# Nanobody variants against a bacterial DUF4258 protein

The target was a bacterial protein containing DUF4258, a domain of unknown function. Its binding site combined strands bearing two isoleucines with neighboring loops rich in acidic residues and threonines.

Target sequence: MKTTKYFKATRIRPDRKIIKDEWIQYVVQHPEREQIQTDGRIKRWARIEEMEGRYLRVILLADGETIHNVFFDRGFKP

Starting nanobody: EVQLVESGGGLVQAGGSLRLSCAASGFSVSTSNMGWYRQAPGKQRVVVASILRNGRTLYPDSVKGRFTISRDNAKNTVYLQMNSLKPEDTAVYYCAKAESGDTAKVHWGQGTQVTVSS

Backbone model:
Amino acid sequence: MKTTKYFKATRIRPDRKIIKDEWIQYVVQHPEREQIQTDGRIKRWARIEEMEGRYLRVILLADGETIHNVFFDRGFKP
Amino acid sequence: EVQLVESGGGLVQAGGSLRLSCAASGFSVSTSNMGWYRQAPGKQRVVVASILRNGRTLYPDSVKGRFTISRDNAKNTVYLQMNSLKPEDTAVYYCAKAESGDTAKVHWGQGTQVTVSS
Repeated sequence: MKTTKYFKATRIRPDRKIIKDEWIQYVVQHPEREQIQTDGRIKRWARIEEMEGRYLRVILLADGETIHNVFFDRGFKP
Repeated sequence: EVQLVESGGGLVQAGGSLRLSCAASGFSVSTSNMGWYRQAPGKQRVVVASILRNGRTLYPDSVKGRFTISRDNAKNTVYLQMNSLKPEDTAVYYCAKAESGDTAKVHWGQGTQVTVSS
């Protein structure tokens, strides 16, 4: 799993530590929604059943592989 | 050495169509996410199309339904078909190759001017 320095630095936050790597990889491989940001970064969302179906947002660099940011997205509407 | 050479820009009337080409060398276009960005005077360079390694395409809402990115792996070339052009599409268009790995580096072409007159 390729990650940015920003991801590694934020990974230790309490709200990010609970996010399992297997959930991140699941969202990357099986997104329910995918959007491109104006800077070329890619947003992907999928629900995480172990977290009561909450939506996890994964932000990838333009390469579609390197993970930049992850968090549960309370505002996401499927 | 990675090189991207755009062509196909020009002057077109509103409502018209234009096809841009990006000839790539030093890598295979099938192994990278490729994209088209544009930059209007005084504005930031923004993405208008992306084609992923697996062939999926992504577009911002501003061009969705009007622009189509595609690639020809045998010619190592990426295309942008632009239909229903508007004056606000006037910009320099850049081909881009996303660098793989831990960096956010993008390789840019030289750009090709597209001017849409009303």

Nothing was measured: all structures and outcomes were computed predictions. Numbering is sequential along each chain and follows no antibody scheme.

In the starting model, the binder's framework and CDR2 covered the target's strands around Ile36 and Ile42, while all three CDRs met the target loop from Leu61 to Thr66. Each variant was built on the running best and compared with it.

## N33D

With N33D, binding was predicted to be poorer. The binder's Asn33, in CDR1, had hydrogen-bonded to the backbone of target Ala62 and Asp63. Aspartate still rested against Asp63 but lost both bonds. It lacks the amide donor and brings negative charge to an acidic loop, which probably outweighed new contacts elsewhere.

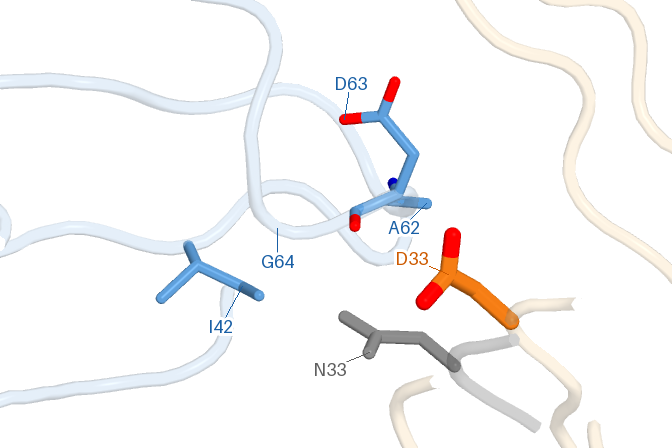
N33D is shown with the old side chain gray, the new one orange, and target Ile42, Ala62, Asp63 and Gly64 blue. In every panel, a dashed line is a polar contact in that particular model; only those that persist from model to model count as bonds in the text.

## V106F

After V106F, the binder showed a gain in predicted affinity. Its Val106, in CDR3, had made no consistent contact, whereas the longer phenylalanine reached target Ala62, plausibly burying more nonpolar surface. Binder Asp102 also gained contacts with target Thr4 and Lys5. V106F was carried forward.

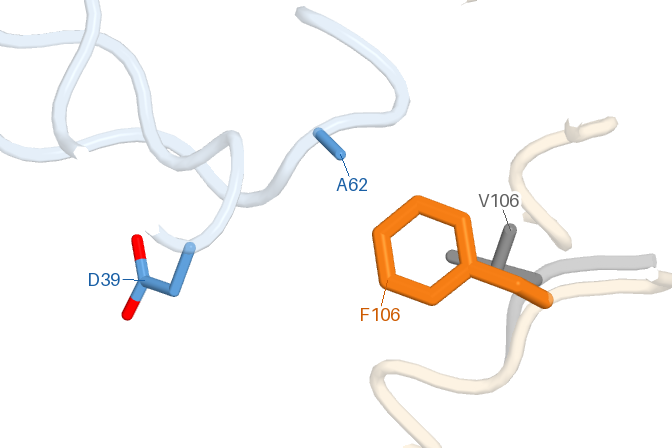
V106F is shown with target Asp39 and Ala62.

## L58V

Once L58V was introduced, the modelled interaction weakened. The binder's Leu58, in CDR2, had lain across target Glu34, Ile36 and Ile42. Valine, one carbon smaller, no longer reached Ile42, suggesting that length mattered on this hydrophobic patch. Elsewhere, binder Pro60 met target Ile36, while binder Tyr37 left target Gly40.

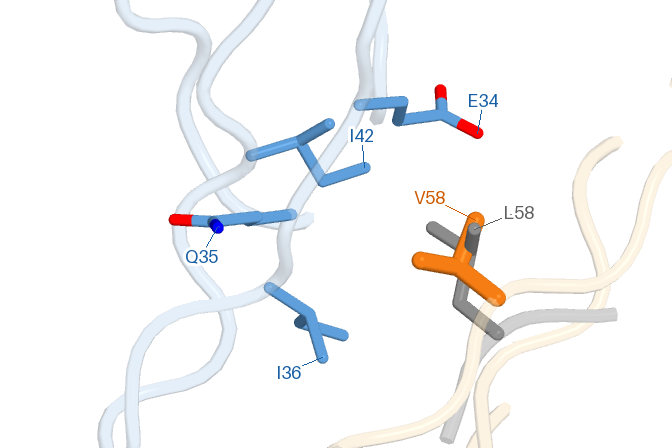
L58V appears beside target Glu34, Ile36 and Ile42.

## G101R

Where G101R was made, predicted affinity was preserved. The binder's Gly101, in CDR3, had hydrogen-bonded through its backbone to target Asp63 and Thr66; arginine only grazed Thr66. Other contacts shifted, and new packing by binder Leu52 and Ser100 may have offset the losses. The running best kept glycine.

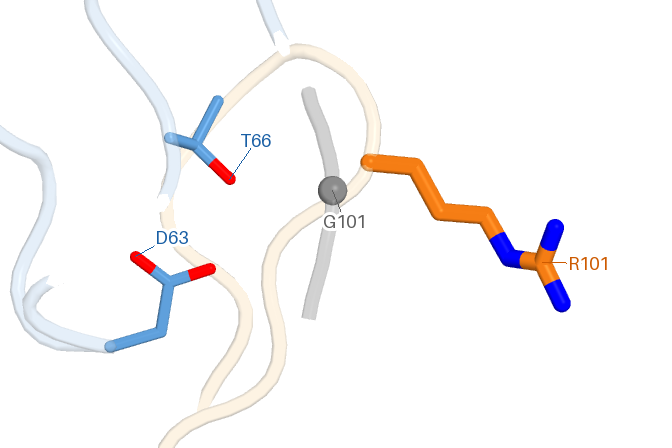
G101R is shown with target Asp63 and Thr66.

## D102S

The predicted effect of D102S on binding was unfavorable. The binder's Asp102, in CDR3, had leaned on target Thr4 and hydrogen-bonded to the backbone of target Lys5. Serine made only glancing contacts, probably because it was too short to do either job.

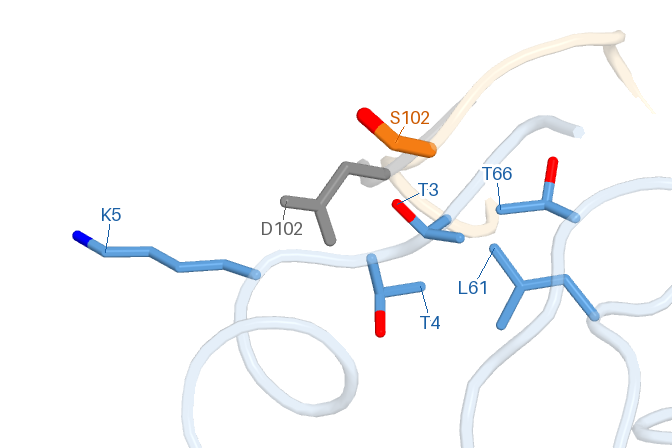
D102S appears among target Thr3, Thr4, Lys5, Leu61 and Thr66.

## L58R

The L58R variant was predicted to be a far weaker binder than the running best. It could not be placed reliably on the target, so its contacts offered no explanation. A long, charged side chain would plausibly be a poor substitute for leucine against the target's Ile36 and Ile42.

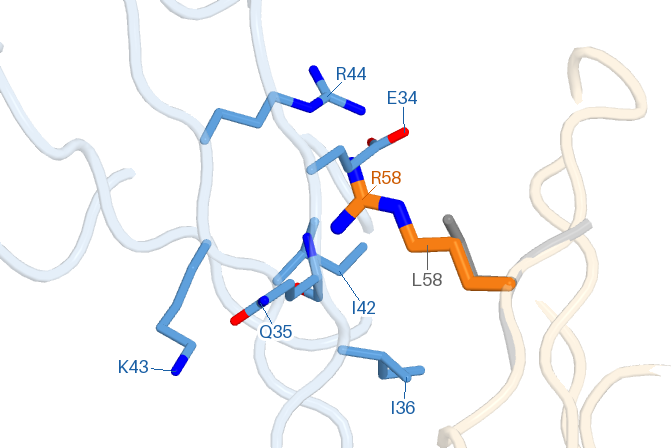
L58R is overlaid on the earlier design's pose, near target Glu34, Ile36, Ile42 and Arg44.

## D102P

With D102P, binding was expected to be better. Proline kept the packing against target Thr4 but gave up the hydrogen bond to target Lys5. Binder Leu52 settled against target Ile42 and Gly64, and binder Arg56 against target Glu34. Meanwhile, binder Asn33 lost its bond to target Ala62, and binder Tyr37 left target Gly40.

Proline restricts the backbone and may have held CDR3 in a shape suited to the site. D102P joined V106F in the running best.

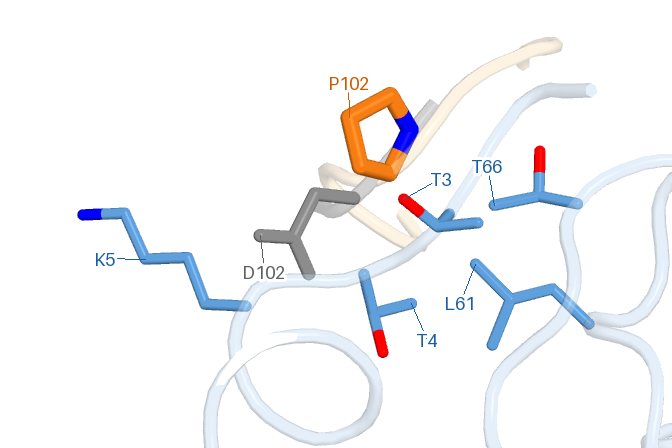
D102P is shown with target Thr3, Thr4, Lys5, Leu61 and Thr66.

## S50L

After S50L, the binder showed a loss in computed affinity. Its Ser50, in CDR2, had scarcely reached target Ile36, while leucine pressed against both Ile36 and Ile42. These added hydrophobic contacts did not explain the loss, although crowding was one possibility.

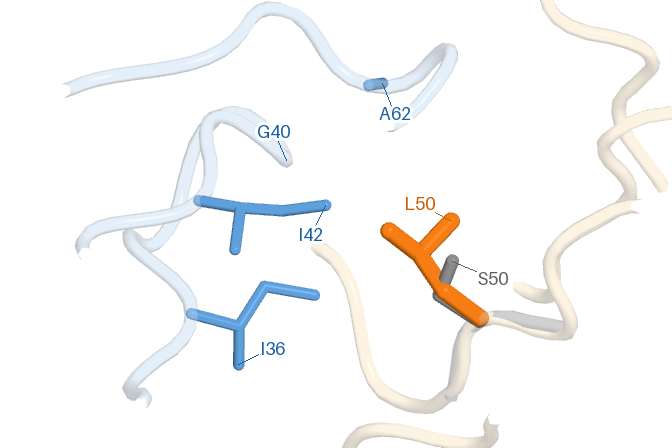
S50L appears beside target Ile36, Gly40, Ile42 and Ala62.

## E99R

Once E99R was introduced, the modelled interaction weakened sharply. At this CDR3 position, glutamate and arginine alike only brushed target Asp63, and no salt bridge formed. Binder Asn33 regained its bond to target Ala62, but binder Leu52 and Arg56 lost the packing that had come with D102P. The harm was probably indirect, perhaps through a change in loop shape.

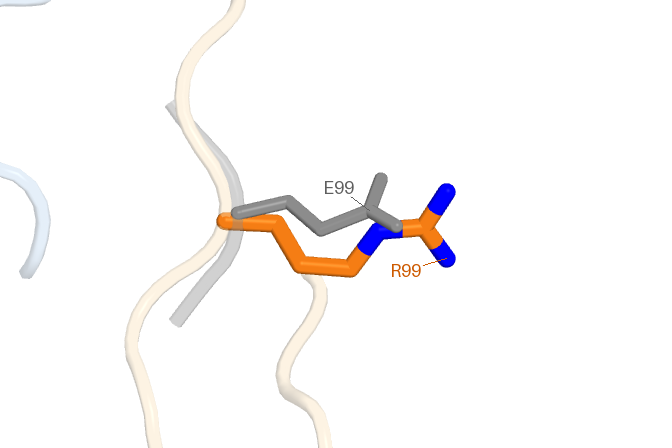
E99R is shown with no target residue near enough to draw.

## P102G

Where P102G was made, predicted affinity fell steeply. The binder's Pro102 had rested on target Thr4, whereas glycine merely skimmed the surface. Binder Leu52 and Arg56 again lost packing, although binder Asn33 and Arg53 gained hydrogen bonds to the target backbone. Taken with the serine variant, this suggested that a small residue here offered neither aspartate's reach nor proline's rigidity.

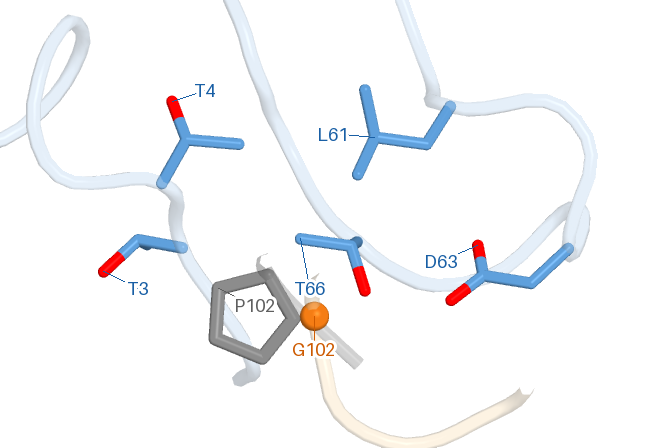
P102G appears among target Thr3, Thr4, Leu61, Asp63 and Thr66.

## R53K

The computed effect of R53K was neutral. The binder's Arg53, in CDR2, had formed a salt bridge with target Glu65 while lying near the like charge of target Lys2. Lysine kept the bridge, so either positive side chain appeared to serve. The running best retained arginine.

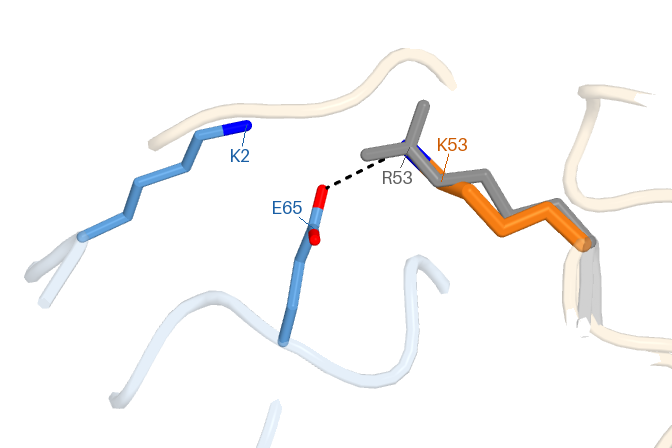
R53K is shown with target Lys2 and Glu65.

## N33A

The N33A variant was predicted to bind more strongly than the running best. By this stage, the binder's Asn33 touched target Asp63 without its original hydrogen bonds. Alanine kept that contact, and probably spared the cost of partly burying an amide that had no partner on the target. Binder Pro102 lost its packing against target Thr4, which suggested that this contact was dispensable. N33A was carried forward with D102P and V106F.

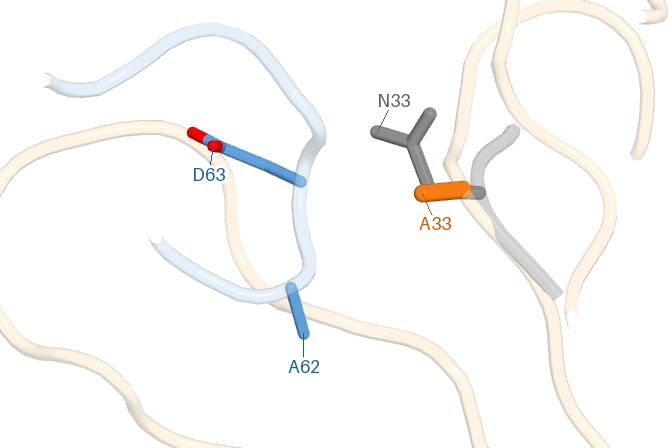
N33A appears beside target Ala62 and Asp63.

## S100A

With S100A, binding was predicted to be comparable. The binder's Ser100, in CDR3, had hydrogen-bonded to target Lys2, while alanine made only faint contact with target Lys2 and Asp63. The bond apparently contributed little, as is common when water can replace a polar partner. Serine stayed in the running best.

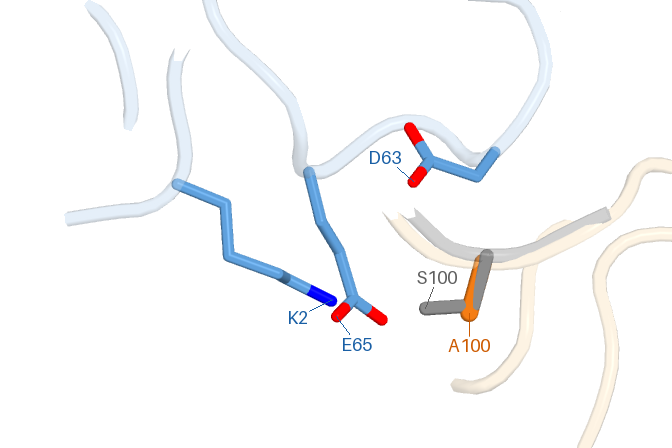
S100A is shown with target Lys2, Asp63 and Glu65.

## A33E

After A33E, the binder showed a large loss in predicted affinity. Glutamate, like alanine, lay against target Asp63, but it brought a second negative charge to that spot. Binder Leu52 left target Gly64 and binder Arg56 lost its packing against target Glu34, though binder Ser100 gained a bond to target Glu65. Both acidic residues tried at binder position 33 had fared poorly, making repulsion a likely cause.

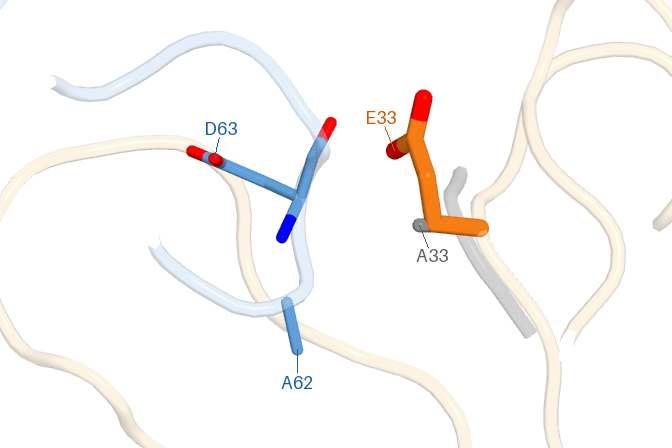
A33E appears beside target Ala62 and Asp63.

## L58N

Once L58N was introduced, the modelled interaction weakened greatly. Asparagine kept contact with target Ile36 but lost Glu34 and Ile42. The wider interface also shifted: binder Ser100 and Gly101 lost hydrogen bonds, while new polar contacts included a salt bridge from binder Glu99 to target Arg41. Asparagine resembles leucine in shape, so the result pointed to a need for nonpolar character as well as reach.

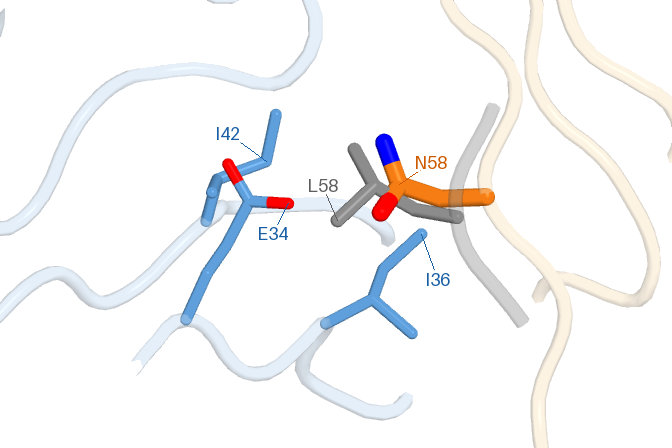
L58N is shown with target Glu34, Ile36 and Ile42.

## A104L

Where A104L was made, computed affinity held about level. The binder's Ala104, in CDR3, had hardly met target Leu61, whereas leucine covered Leu61, Ala62 and Asp63. Binder Ser100 gained a hydrogen bond to target Asp63, but binder Gly101 lost its backbone bonds to target Asp63 and Thr66. Gains and losses seemed to cancel, and the mutation was not kept.

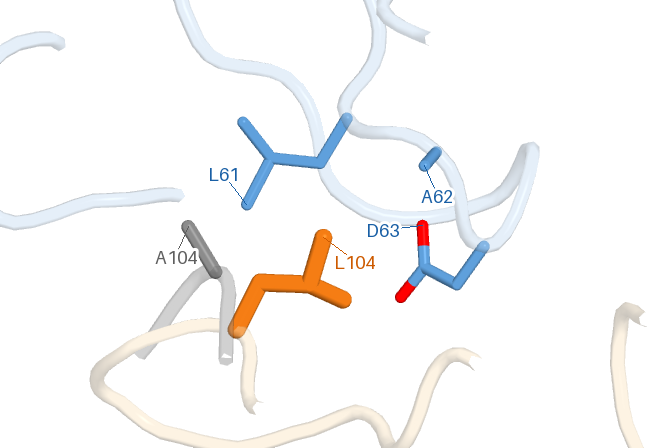
A104L appears beside target Leu61, Ala62 and Asp63.

## The resulting design

The best design overall was N33A+D102P+V106F. It was predicted to bind far better than the start, and its interface was modelled with confidence.

Final sequence: EVQLVESGGGLVQAGGSLRLSCAASGFSVSTSAMGWYRQAPGKQRVVVASILRNGRTLYPDSVKGRFTISRDNAKNTVYLQMNSLKPEDTAVYYCAKAESGPTAKFHWGQGTQVTVSS

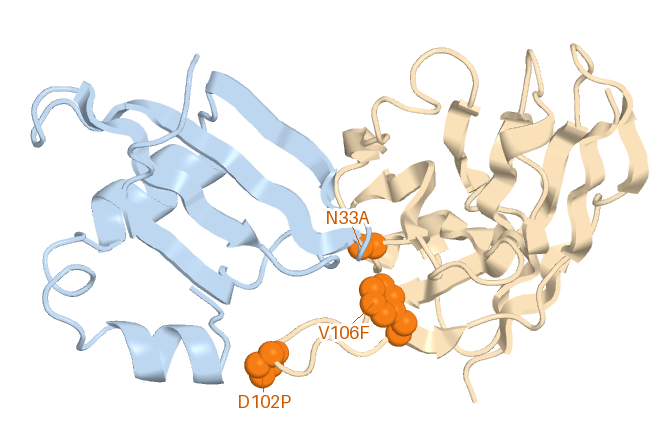
The final complex is shown with the target pale blue, the binder pale orange and the mutated side chains as orange spheres.

## What this target wants from a binder

On the target's strands, the predictions favored nonpolar cover for Ile36 and Ile42, supplied by binder Val47, Leu52 and Leu58. Of these, only position 58 was varied, and leucine outranked shorter, polar and charged replacements. Binder Val47 also formed a backbone hydrogen bond with target Thr38.

Along the target's acidic loop, the predictions favored a small, uncharged residue at binder position 33 and phenylalanine at 106, against target Ala62. Proline was preferred at binder position 102, probably for its rigidity. Binder Arg53 and Arg56 paired with target Glu65 and Glu34 respectively, and lysine served about equally at 53. Binder positions 100, 101 and 104 tolerated the mutations tried, without gain.

The predictions argued against giving the binder an acidic residue at 33, serine or glycine at 102, arginine at 99 or leucine at 50. Extra contact alone was no guarantee of better predicted binding.